Substitutions in a nanobody against SixA

An arginine on a β-strand, positively charged and able to donate several hydrogen bonds, marked the site studied here, alongside loops and a helical surface bearing a proline and a tyrosine. The target was the phosphohistidine phosphatase SixA from Nocardioides, and the binder was a nanobody. All structures and binding effects were computational predictions, with no experimental measurements behind them.

Target sequence: MATVDGVSREILLVRHAKAEGYANTDHERALTERGVAEAAEAGRWLAQRGSVPELALVSDAIRARQTWAALAEAAGWALTPTFDNTLYEADSETALDVVRGLDDDVSAVVLVGHNPTMAYLAQVLDAGGSPQLATTGFPTAAVAVFEYDGPWADLGEGAARLVDVHTPPG

Starting nanobody: QVQLVESGGGLVQSGDSLRLSCTASGRTSDIKIMGWYRQAPGKRRELVADISDDGSTKYADSVKGRFTISRDNTKDTVYLQMNSLKPEDTAVYYCNAFDLADENTYWGKGTQVTVSS

Here is the predicted structure of the unmutated complex.
């Protein structure tokens, strides 16, 4: 297991990128061309910072799957994601429970999901003092990077430290 | 975009009541959730109460029975009636809203509530 500077785990929270306004069902709404480009930009940002997750949990909604595809390709990740309809419908408490259920041999996880859940989960995890999180609104293609020092089962309110945030230009 | 402006904070005695209000302005066509969070010095921001556009509410356990959230959809305004205030309710109270149209969350700048014993 690779050593991290006093922190054993990384959590990446990603809101899916910009999607079309309609489709036959909400689940089927696809990314816009701008959305694909912004997801790829987030991936390049992740590559530059050197983030490499060991596990990817992605909402089964088409816009989340497409966000993952563009983001992972640009980040250079070969990781196969788990697509999970639970993340499509989850509130922040349910999403937190999903992360709390991870095997402790996983040291880095990325979640790709939806608002308000991603924004509220980021707020729940944050130990505090991060003005960037409090003001962003967590726009499409936003990425919040957290560090966490403990077993997954103990993850709770204020337990993680926000270390970086990416948002696309407005 | 949505702007949220809180009012109604102040200094009160233990046992007193206060009513906070928060009005949303700008593009407000589909605000699904409005609510209140609070943050005491040195502590994390925590949910106090929220209310959906259909009237469904959620409260933190620490405020159940003392606080009541309500919403006037015609004015895009949310209220928090705070009764039987205690010193531990002292915090900056922040309005939050979730707008379905852009699926963003929005925060107000906060209003200070101070409860002295």
């Amino acid at each position: 297991m690779a050593t991290v500077d006093g922190v054993s785990r990384e959590i990446l929270l990603v809101r899916h990128a910009k999607a079309e306004g309609y489709a036959n069902t909400d689940h089927e709404r696809a990314l816009t061309e701008r959305g694909v480009a912004e997801a790829a930009e987030a991936g390049r940002w992740l590559a530059q910072r050197g983030s490499v997750p060991e596990l990817a949990l992605v909402s089964d909604a088409i816009r989340a799957r497409q966000t993952w595809a563009a983001l992972a390709e640009a980040a250079g990740w070969a990781l196969t994601p788990t697509f999970d309809n639970t993340l499509y419908e989850a509130d922040s408490e349910t999403a937190l429970d999903v992360v709390r259920g991870l095997d402790d041999d996983v040291s880095a996880v990325v979640l790709v999901g939806h608002n308000p859940t991603m924004a509220y989960l980021a707020q729940v995890l944050d130990a505090g003092g991060s003005p960037q999180l409090a003001t962003t609104g967590f726009p499409t293609a936003a990425v919040a990077v957290f560090e966490y020092d403990g077993p997954w089962a103990d993850l709770g309110e204020g337990a993680a430290r926000l270390v970086d945030v990416h948002t696309p230009p407005g | 975009q949505v702007q949220l402006v809180e009012s109604g904070g102040g200094l009160v005695q233990s046992g007193d009541s206060l009513r906070l209000s928060c009005t949303a302005s700008g593009r407000t066509s589909d605000i699904k959730i409005m609510g209140w969070y609070r943050q005491a010095p040195g502590k994390r921001r925590e949910l106090v109460a929220d209310i959906s556009d259909d009237g469904s509410t959620k409260y933190a356990d620490s405020v159940k029975g003392r606080f009541t959230i309500s919403r006037d959809n015609t004015k895009d305004t949310v209220y928090l009636q705070m009764n039987s205030l205690k010193p531990e309710d002292t915090a900056v109270y922040y309005c939050n809203a979730f707008d379905l149209a852009d699926e963003n969350t929005y925060w107000g700048k906060g209003t200070q509530v101070t409860v002295s014993s």

Numbering ran sequentially along each chain, without an antibody scheme. At the start, binder residues D102, E103 and N104 in CDR3 gathered around that arginine, target R15. Binder N96, F98 and T105, also in CDR3, lay against the target's P116 and Y120, while framework residues R44 and W107 touched the target further out. Each mutant was made from the running best and compared with it.

When introduced into the starting binder, D102P and E103P were predicted to impair binding. Both original residues had hydrogen-bonded to target R15 through their backbones, and E103 had also bonded to target N115 and formed salt bridges with R15 and R29. The mutant could not be placed reliably. Proline lacks both a charge and a backbone NH, and it restricts loop shape, so either substitution could have disturbed this network.

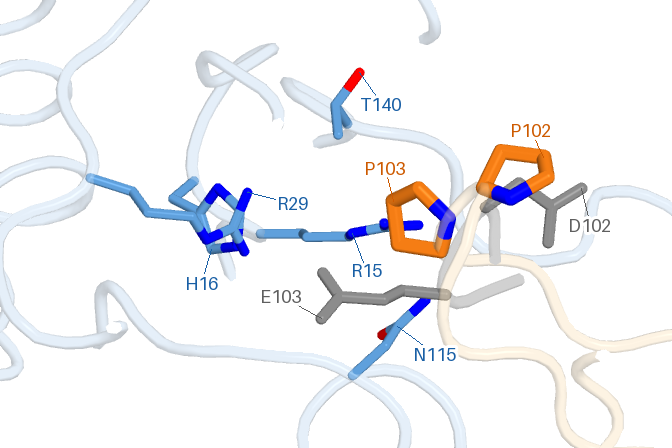
D102P and E103P overlaid on the earlier pose near target R15, R29 and N115, with old side chains gray, new ones orange and target residues blue. These views use one predicted model apiece and draw its polar contacts as dashes; the text goes by what most predictions agree on, which may be fewer bonds.

The modelled grip of the T105S mutant loosened. Binder T105 had rested against target Y120 and shared a backbone hydrogen bond with target G137. Serine left the pose uncertain. It keeps the hydroxyl but drops the methyl group, suggesting that nonpolar bulk mattered here.

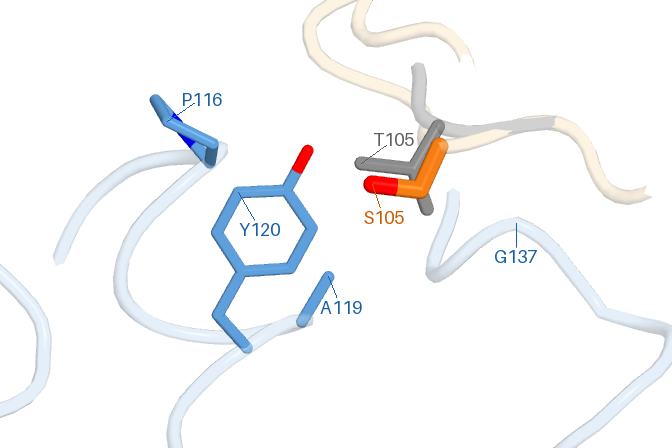
T105S overlaid on the earlier pose beside target P116, A119, Y120 and G137.

The predicted interaction of the T105V mutant gained greatly in strength over the running best. Valine has threonine's branched shape with a methyl in place of the hydroxyl, and it nestled against target P116, A119 and Y120. The backbone bond to G137 disappeared, as did the salt bridge from binder E103 to R15. A better fit to this nonpolar patch apparently outweighed both losses, and V105 was carried forward.

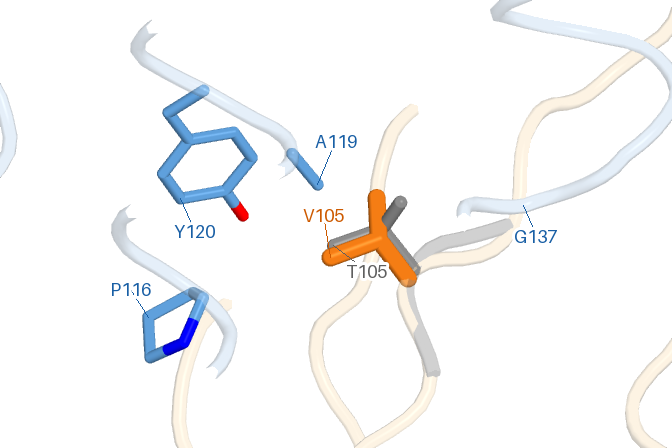
T105V among target P116, A119, Y120 and G137.

Relative to the running best, I33V in CDR1 with F98Y in CDR3 seemed to disfavor complex formation in the model. Binder I33 had grazed target P116 and Y120, whereas the shorter valine made no lasting contact. Y98 kept the ring's contact with P116 but lost that with N115. Binder E103 traded R29 for R15, and N104 and V105 picked up contacts with target G137. Neither substitution could be blamed separately, and both were dropped.

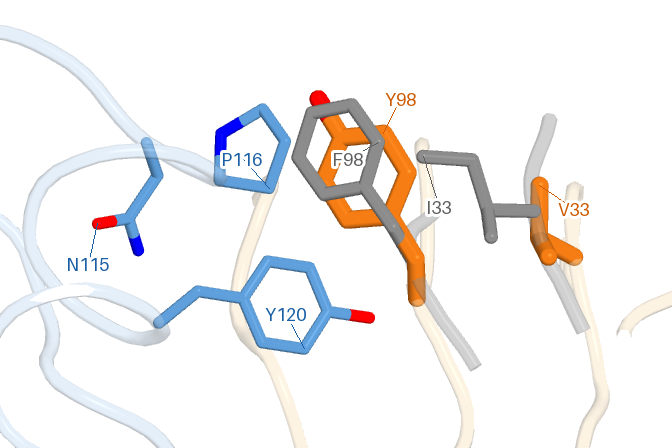
I33V and F98Y near target N115, P116 and Y120.

With N96V present, the binder's hold was expected to loosen. Binder N96 had both leaned on target Y120 and hydrogen-bonded to it. Valine, whose side chain cannot form that bond, only brushed the tyrosine. The pose shifted: binder R44 lost target E157, E103 switched from R29 to R15, and contacts with G137 appeared. The asparagine's bond probably helped set the binder's orientation.

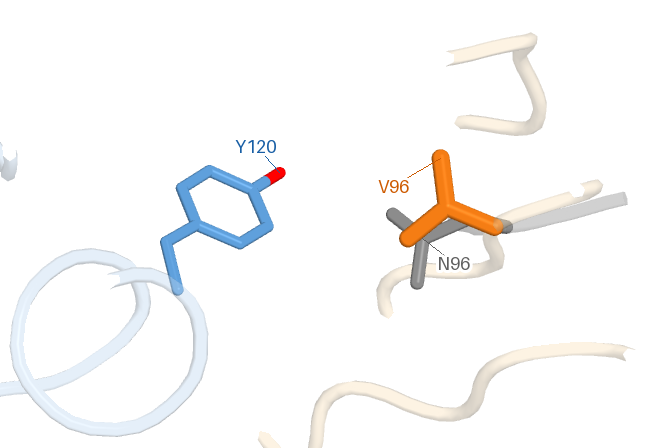
N96V beside target Y120.

Introduced together, E103W and N104Y were a large setback for predicted binding. Binder E103 had paired with target R29, and N104 had hydrogen-bonded to R15. No dependable pose emerged. Large aromatic rings plausibly crowded this polar region while removing a charge suited to its arginines.

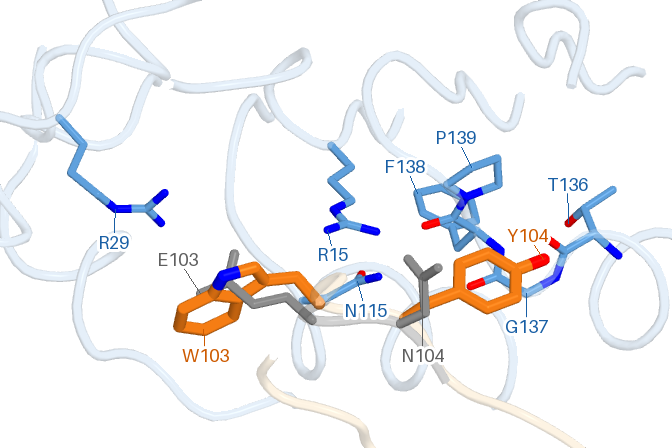
E103W and N104Y overlaid on the earlier pose near target R15, R29, N115 and G137.

When introduced into the running best, I33P and E103D severely impaired computed binding, and the binder's position became uncertain. Aspartate keeps the charge of E103 but is shorter and may not have reached target R29. Alternatively, proline may have distorted CDR1 where I33 had skimmed target P116 and Y120.

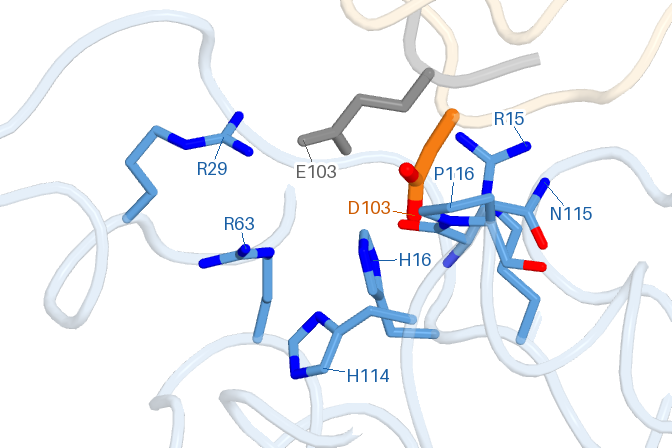
E103D overlaid on the earlier pose near target R15, R29, R63 and N115.

The predicted grip of the F98Y, N104E mutant tightened. Binder Y98 kept the ring against target N115 and P116 and added a hydrogen bond to the N115 backbone. E104 replaced the asparagine's hydrogen bond to target R15 with a salt bridge, although binder D102 lost its backbone bond to that arginine. An acid facing R15 was an appealing explanation, but F98Y had now appeared in both a weaker and a stronger pair, and neither substitution was tested alone. Both were kept.

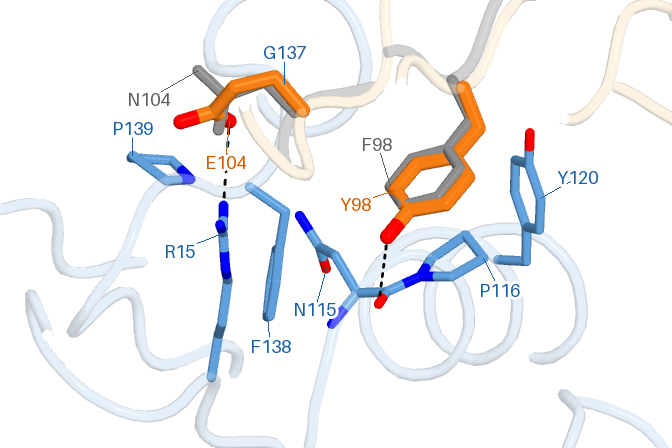
F98Y and N104E near target R15, N115 and P116.

The modelled interaction of the S52T, D102S mutant gained strength over the running best. Binder position 52, in CDR2, had no persistent target contact before or after, and position 102 only skimmed R15 as either residue. The contacts did not explain the gain. Both substitutions were carried forward.

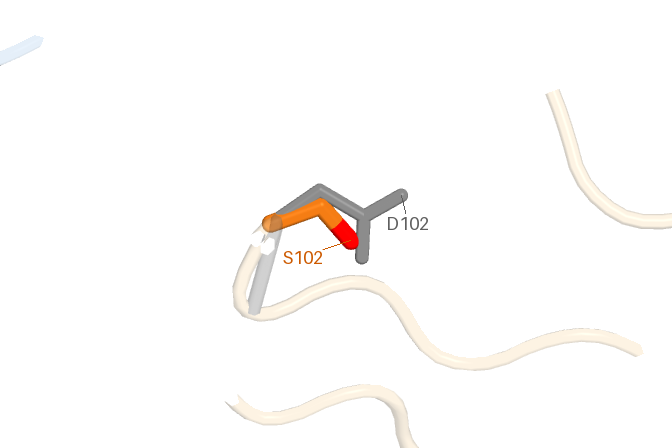
D102S, with no target residue close enough to be drawn.

Relative to the running best, Y98W, E103G and V105R seemed to strongly disfavor the predicted complex, which had no reliable arrangement. Binder E103 had by then been pairing with target R29 and R63, and glycine removed that charge. Arginine put a long, charged chain where V105 had met a nonpolar patch, and tryptophan enlarged the ring beside target P116. Any of these could have contributed.

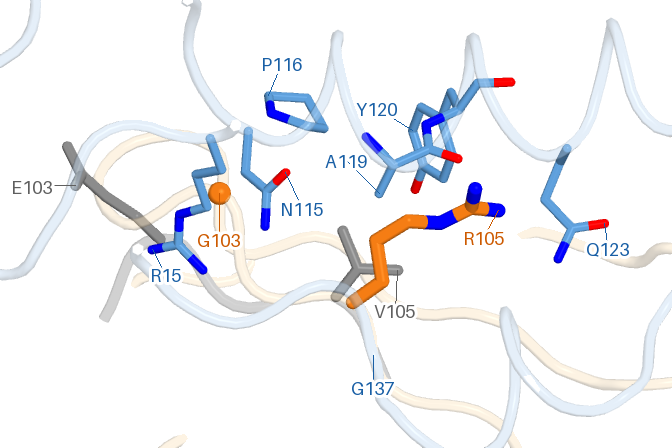
V105R and E103G overlaid on the earlier pose near target R15, N115, P116, A119 and Y120.

With Y98F, E103L and V105P present, the hold was expected to loosen sharply. Phenylalanine had been tolerated at binder position 98 earlier, so suspicion fell more on leucine, which could not pair with the target's arginines, and on proline, which constrained the backbone beside target A119. Without a trustworthy pose, this remained an inference.

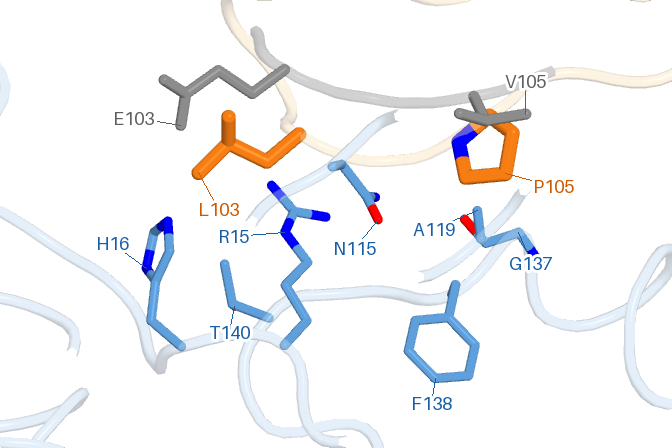
E103L and V105P overlaid on the earlier pose near target R15, N115, A119 and G137.

Introduced together, T28I and D30N in CDR1 and L100K in CDR3 were an improvement for predicted binding. None of these binder positions made sustained target contact before or after, so the interface offered no explanation. This mutant became the running best.

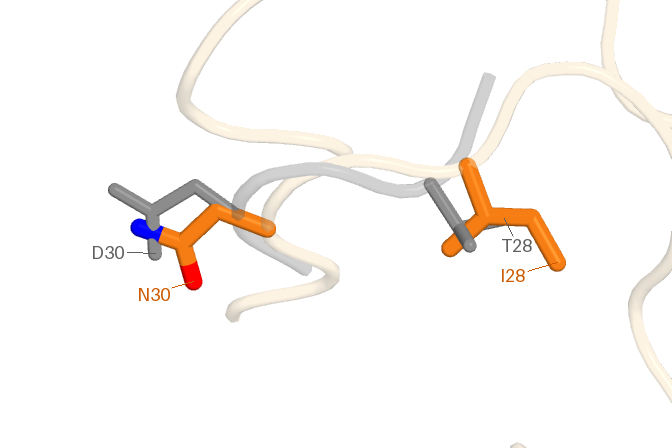
T28I and D30N, with no target residue near enough to be shown.

When introduced into this binder, I33W, K58H and N96I were predicted to impair binding severely. Binder I33 had lightly touched target P116 and Y120, and K58 in CDR2 had just reached target E93. The mutant found no convincing pose. Like valine before it, isoleucine at 96 could not hydrogen-bond to Y120, though the bulky tryptophan or the lost lysine might also have mattered.

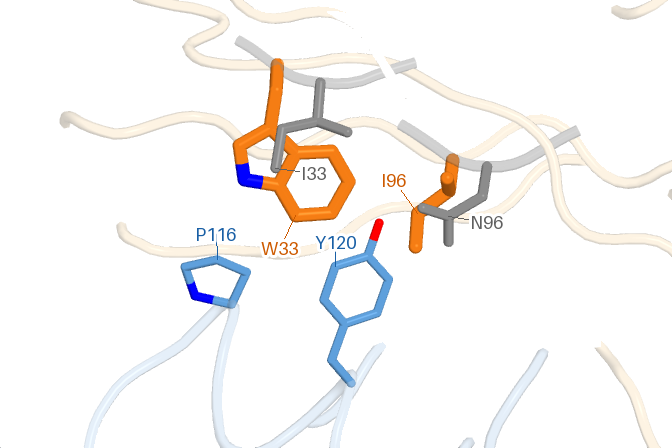
I33W and N96I near target P116 and Y120.

The computed grip of the Y98L, V105Y mutant loosened greatly, and its placement was unreliable. Leucine removed the flat ring that had lain against target N115 and P116. Tyrosine was probably too large for the patch that binder V105 had fitted, but the effects could not be separated.

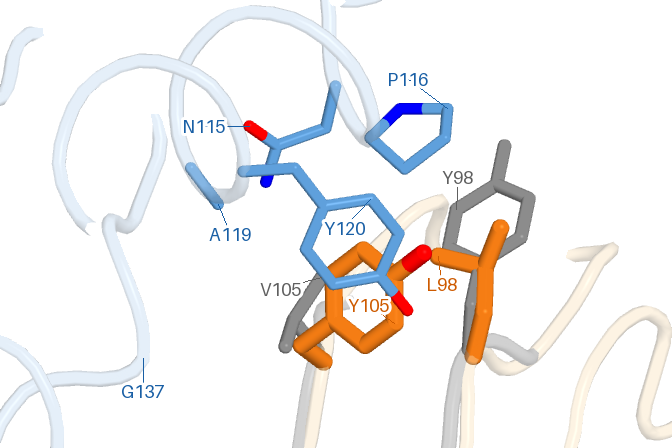
Y98L and V105Y overlaid on the earlier pose near target N115, P116, A119 and Y120.

The predicted interaction of the N96F, Y98W mutant lost much strength against the running best. Phenylalanine gave up binder N96's hydrogen bond to target Y120, and both substitutions added bulk around P116 and Y120. No credible pose remained, perhaps because of crowding.

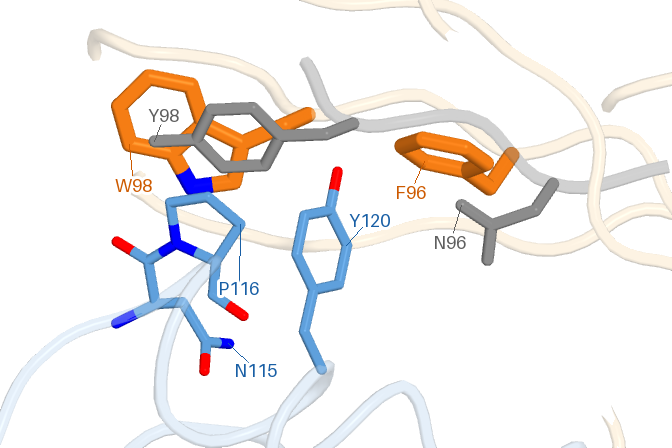
N96F and Y98W near target N115, P116 and Y120.

Relative to the running best, Y98S seemed to strongly disfavor complex formation in the model. Binder Y98 had covered target N115 and P116, although its hydrogen bond was no longer seen. Serine offered a hydroxyl without the ring, and the pose became uncertain. This lone substitution suggested that the ring's broad surface was the important feature.

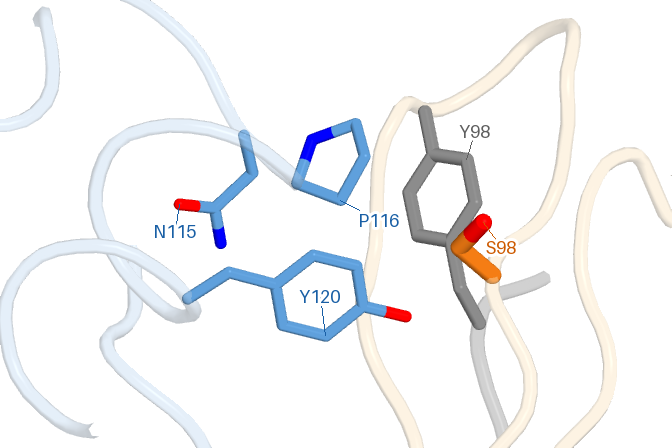
Y98S beside target N115, P116 and Y120.

The best design overall carried T28I, D30N, S52T, F98Y, L100K, D102S, N104E and T105V. It was predicted to bind far better than the start, with a confidently modelled interface.

Final nanobody: QVQLVESGGGLVQSGDSLRLSCTASGRISNIKIMGWYRQAPGKRRELVADITDDGSTKYADSVKGRFTISRDNTKDTVYLQMNSLKPEDTAVYYCNAYDKASEEVYWGKGTQVTVSS

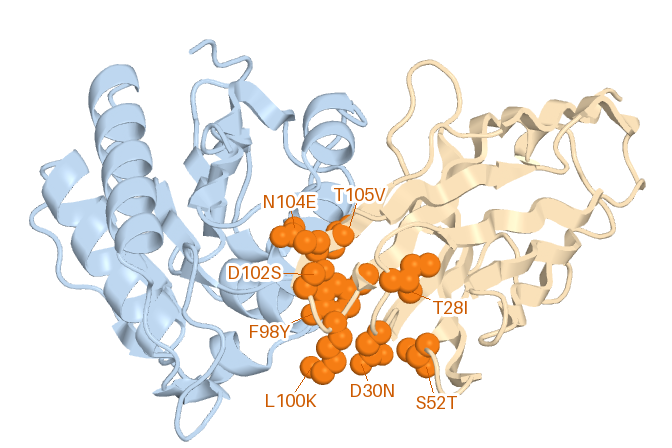
The whole final complex, with the target pale blue, the binder pale orange and side chains that differ from the start shown as orange spheres.

For this target, the predictions favored a CDR3 combining compact nonpolar contact with acidic side chains. The clearest preference was for valine at binder position 105, against target P116, A119 and Y120. Position 98 suited tyrosine or phenylalanine over N115 and P116, and position 96 suited asparagine bonded to Y120. Glutamates at 103 and 104 paired with target R29 and R15 respectively, even though E103 sat near the like-charged target D26. These acids were only ever varied alongside other positions, so their case was less direct. In the framework, which was not varied at these sites, binder Q39 bonded to the backbone of target G129, R44 paired with E157, and W107 lay against Q123 and A134.

The predictions argued against serine at 98 or 105 and a nonpolar replacement at 96. With less certainty, since the substitutions came in groups, they also disfavored replacing E103 or I33, putting proline in the contacting stretch of CDR3, and introducing oversized side chains around the target's P116 and Y120.